# Single edits to a minibinder against an HD domain-containing protein

The target was an HD domain-containing protein from Acidaminococcus.

Target sequence: MLTIPQFLEFPTTEDTSALVSFFLKLLEHKNKGLFLHSQQVANYAVCTAIKMGLPLSEVAAIKTAALLHDIGMVSVPNTILAKYPYFNVKERAAYRRHCLAGASMMENIPGFGHIMKMVLHHHEHWDGSGYPKRLKGVNIPLGARIIAVCDYYDRRCKPCTHNWQWQSAVTPTRIRDLSGIYFDPDVVKAFFDAVAQNDLILEQGSAHA

Starting binder sequence: SALEEFLLDLLRKILRRVMKRHRGDEARIREVAATQFGVFKKVLRQYYGVSARTLDATKERTMFE

Every structure and outcome here reflects how a prediction model saw the interface, and none was measured at the bench.

Step 1. The edit L3R, in binder helix 1, replaced a leucine that only grazed target H29. It left the design a weaker predicted binder and was dropped. R3 packed against H29, but binder T35 lost its contact with target P110, and binder Y47 its contact with target A101. A long, positive side chain here may have shifted the binder at the expense of helix 2.

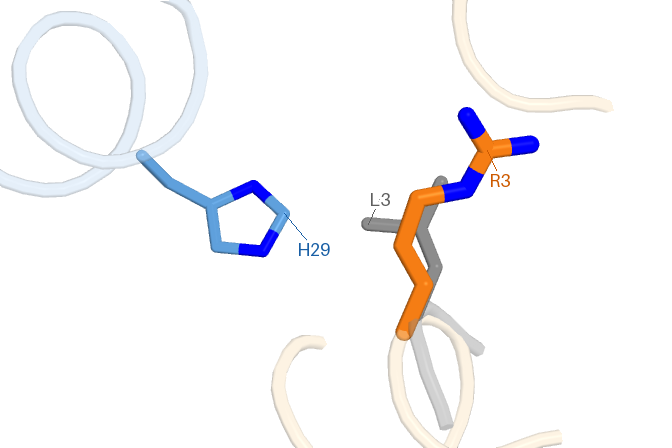
L3R beside target H29, with the old side chain in gray, the new one in orange and the target in blue. These views use one predicted model apiece and draw its polar contacts as dashes; the discussion ignores those that don't recur across predictions.

Step 2. R21K changed a helix 1 arginine that lay against target E14 and formed a salt bridge with it. On evaluation, the edit hurt predicted binding, and R21 stayed. Lysine kept both the packing and the salt bridge, so the contacts did not explain the loss.

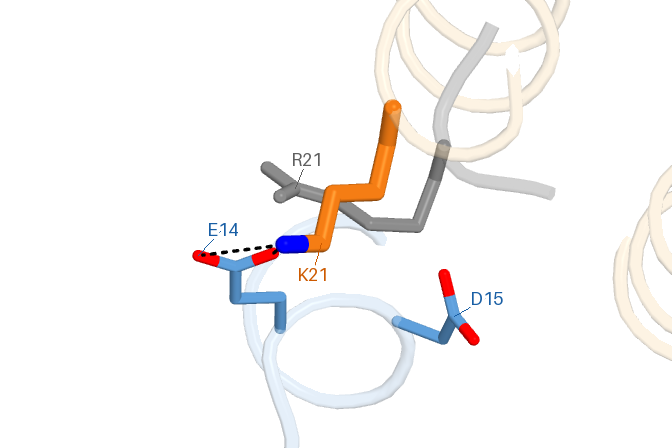
R21K with target E14 and D15.

Step 3. V18H put a histidine in place of a helix 1 valine that had only marginal contact with target D15. Due to this edit, the modelled interaction was severely undermined, and V18 was retained. The variant could not be placed on the target with confidence. The larger, more polar ring possibly did not fit where the valine had sat.

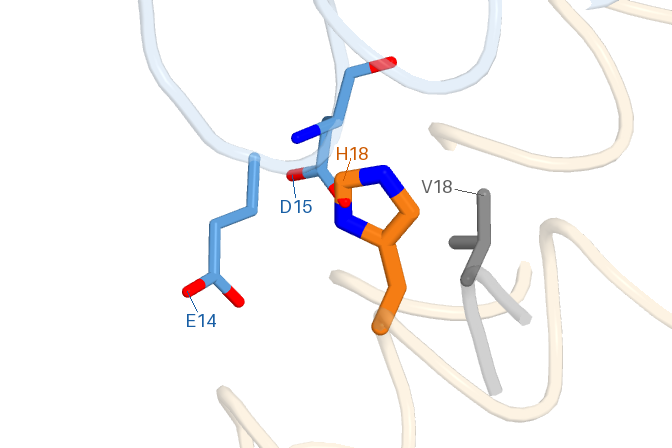
V18H laid onto the earlier design's pose, with target E14 and D15.

Step 4. V39F enlarged a helix 2 valine that rested on target L19 and I109. The model expected binding to fall sharply, and the edit was discarded. No reliable binding pose emerged. Although this part of the target is hydrophobic, it probably had too little room for a phenyl ring.

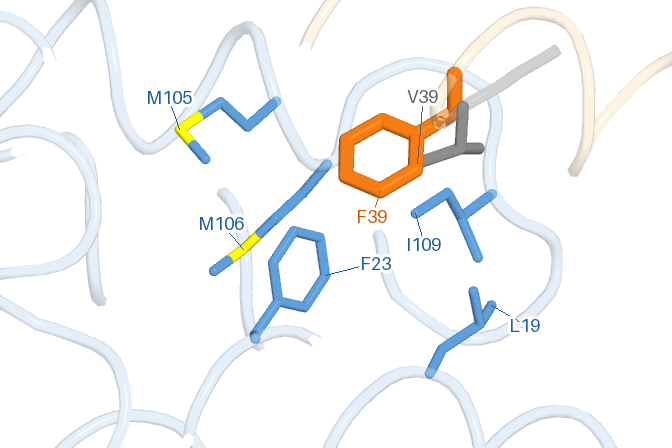
V39F among target L19, F23, M105, M106 and I109.

Step 5. L44Y replaced a helix 2 leucine that packed against target F22. In the prediction it greatly impaired binding, so L44 stayed. The binder's position became uncertain, leaving no new contacts to interpret. Tyrosine may have been too long and rigid for the site, or its hydroxyl may have been buried without a partner.

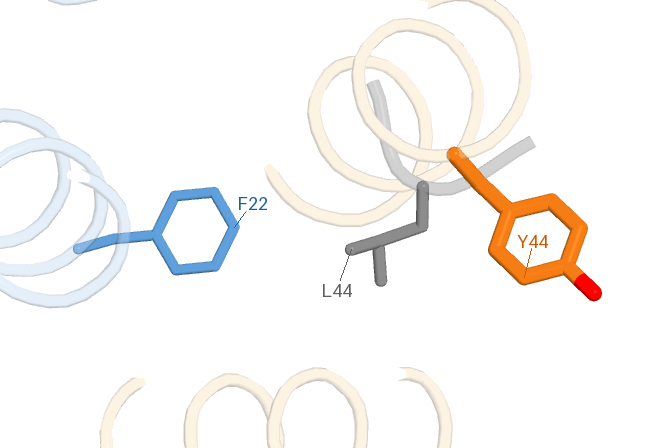
L44Y with target F22.

Step 6. F40W exchanged the helix 2 phenylalanine lying on target L19 and F22 for tryptophan. The variant was predicted to perform far worse than the best design so far and was set aside. The model settled on no convincing arrangement of the two chains. The broader indole ring may have kept helix 2 from seating against the target.

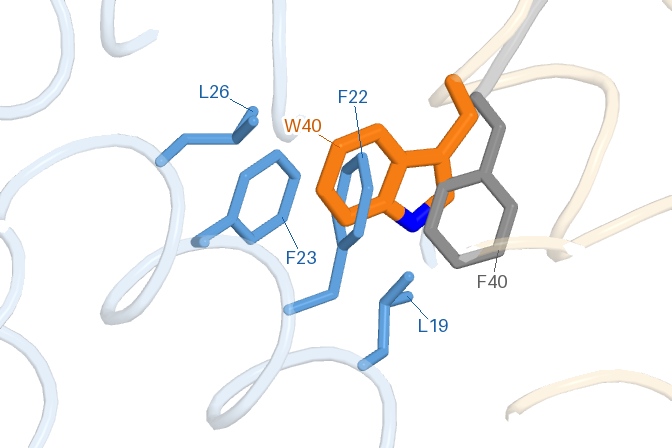
F40W laid onto the earlier design's pose, with target L19, F22, F23 and L26.

Step 7. F6T substituted threonine for the helix 1 phenylalanine that leaned on target H29. The edit left a much weaker predicted binder and was not kept. No trustworthy pose was found. A small, polar side chain probably could not replace the broad surface that phenylalanine offered to the histidine ring.

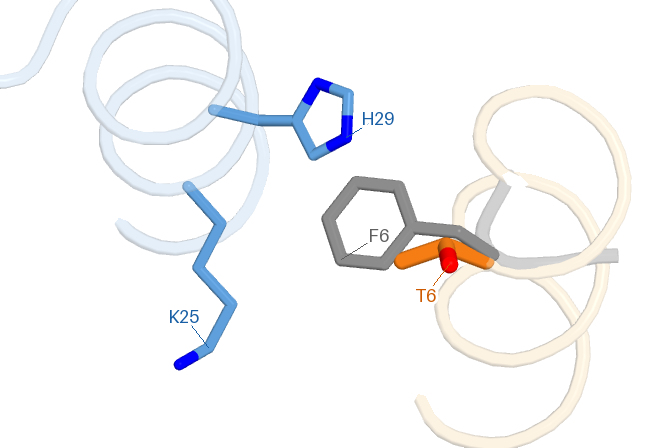
F6T laid onto the earlier design's pose, with target K25 and H29.

Step 8. L3E put a glutamate in place of the binder leucine that brushed target H29. The edit was evaluated as helping predicted binding, and the variant became the best design so far. E3 still only skimmed H29, and binder H22 stopped packing against target D15, so the contacts offered no clear reason. Since arginine had done worse here, the position may favor a negative charge, which also tends to stabilize the first turn of a helix.

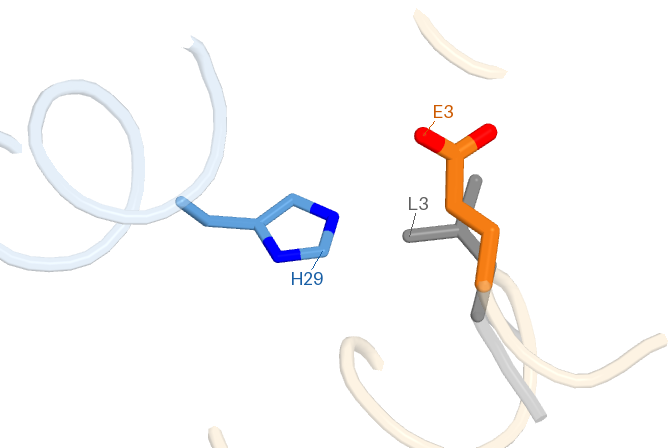
L3E beside target H29.

Step 9. K13E, made on the L3E design, reversed the charge of a helix 1 lysine that had no consistent target contact. With this edit the computed interaction was reinforced, and it was carried forward. E13 formed a salt bridge with target K25, and binder R17 gained a hydrogen bond to target S21. The gain probably came from turning a like charge near K25 into an attracting one.

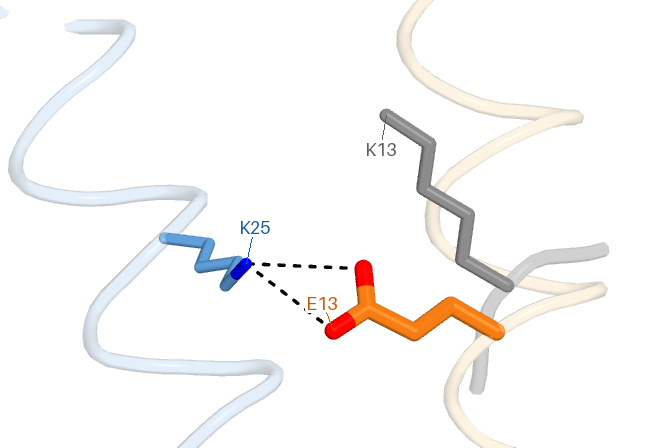
K13E with target K25.

Step 10. R21P replaced the binder arginine that, in the design carrying L3E and K13E, packed against target E14. The model expected binding to fall, and the edit was dropped. The binder adopted a different pose, with P21 against target P110. Proline may have distorted helix 1, and because lysine had also fared worse, arginine itself seemed to suit the position.

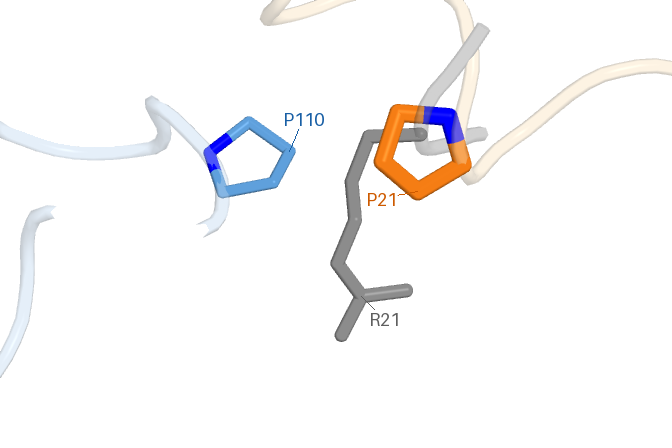
R21P with target P110, the old binder laid onto the new pose.

Step 11. F6L swapped the binder's aromatic ring on target H29 for a leucine. The edit was predicted to impair binding severely, and F6 stayed. L6 still touched H29, but binder L10 came away from target L26, binder L44 from target F22, and the hydrogen bond from binder R17 to target S21 disappeared. Together with F6T, this suggested that hydrophobicity alone was not enough and that the ring helped seat the wider interface.

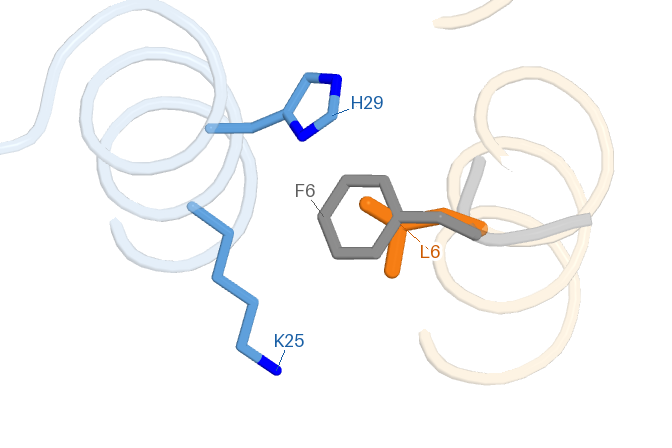
F6L with target K25 and H29.

Step 12. L7Y changed a helix 1 leucine that scarcely reached target L26. Against the target, the modelled variant performed far worse than the best design so far and was discarded. Y7 packed against target L26 and H29, binder R21 regained its salt bridge with target E14, and binder Y48 reached target V74. However, binder R17 lost its bond to target S21, and binder T35 left target P110. The ring may have acted as a wedge, adding contacts while spoiling the overall fit.

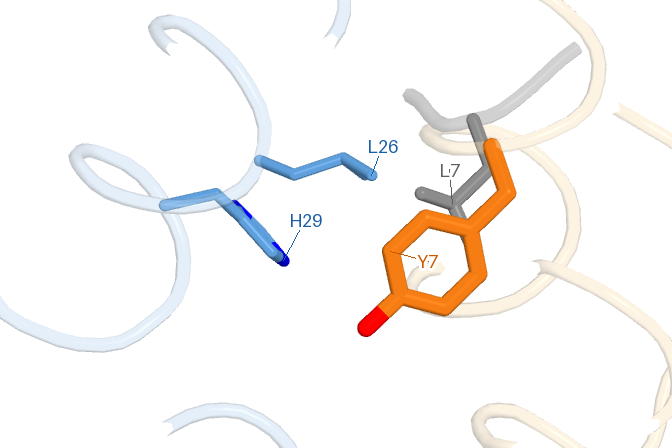
L7Y with target L26 and H29.

Step 13. V32H replaced a helix 2 valine that sat against target D15. It left the design a weaker binder in the prediction, so V32 remained. H32 kept the packing and added a hydrogen bond to D15, while binder V39 regained contact with target L19. These gains did not account for the poorer result.

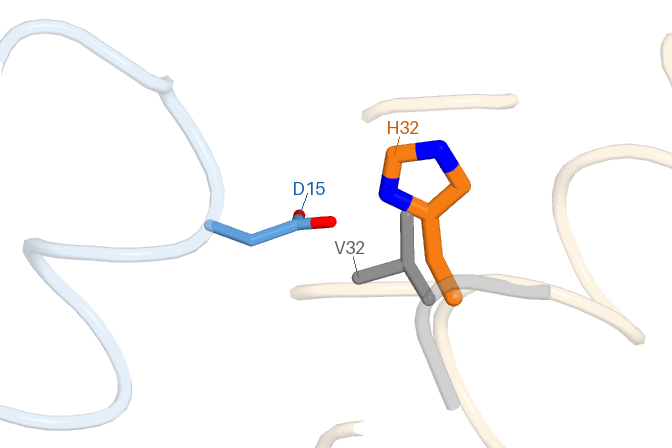
V32H with target D15.

Step 14. V43F put a phenylalanine where a helix 2 valine met target M105. When evaluated, the edit badly hurt predicted binding and was not kept. The model could not position the variant reliably. As at binder position 39, the ring probably overfilled a closely packed site.

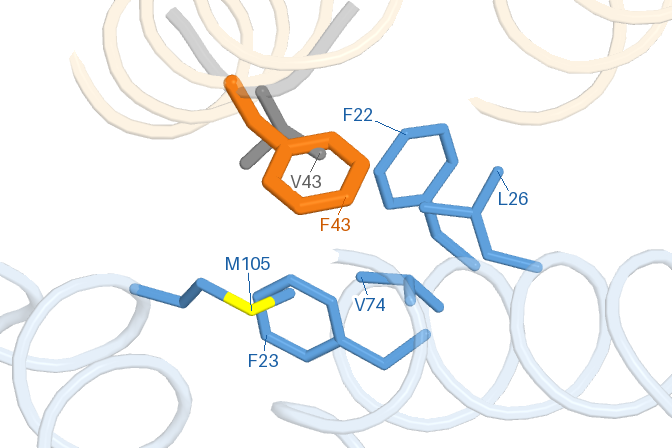
V43F among target F22, F23, L26, V74 and M105.

Step 15. F40V exchanged the binder phenylalanine on target L19 and F22 for valine. Due to this edit, the predicted interaction was greatly reinforced, and it was kept. V40 packed only against F22, while binder I14 and V39 both gained contact with target L19. Binder R17 lost its hydrogen bond to target S21. Given the opposite result with tryptophan, the likely reason was relief of crowding, which let both helices settle around L19.

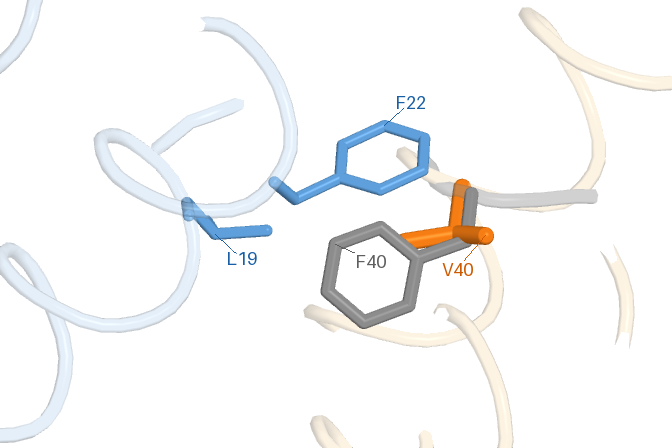
F40V with target L19 and F22.

The best design overall carried L3E, K13E and F40V. Its predicted binding was far better than that of the start, and its interface was modelled with confidence.

Final binder sequence: SAEEEFLLDLLREILRRVMKRHRGDEARIREVAATQFGVVKKVLRQYYGVSARTLDATKERTMFE

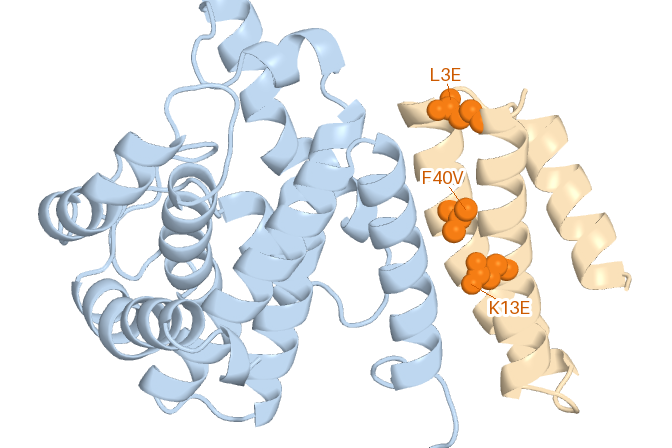
The final complex, with the target in pale blue, the binder in pale orange and the side chains that differ from the start as orange spheres.

The predictions favored two binder helices fitted closely over the hydrophobic patch around target L19, F22, L26, M105 and I109. Binder L10, I14, V39, V40, V43 and L44 formed this core, extended by binder Y47 on target V74, S75, A101 and M105, and binder Y48 on target L26. Compact aliphatic side chains were preferred at binder positions 39, 40, 43 and 44, whereas position 6 did best with phenylalanine against target H29.

Around the core, the predictions favored complementary polar groups. Binder E13 paired with target K25, binder E3 hydrogen-bonded to target H29 in the final model, and binder R21 lay against target E14. Binder H22 and Q36 bonded to target D15, and binder K42 to target S104 and E107, although these three binder positions were never varied.

The changes to avoid in the binder, by these predictions, were aromatic bulk at positions 7, 39, 40, 43 and 44, histidine at 18 or 32, leucine or threonine at 6, arginine at 3, and lysine or proline at 21. Extra contacts at the edited residue did not ensure better predicted binding, and the fit of both helices together appeared to matter more.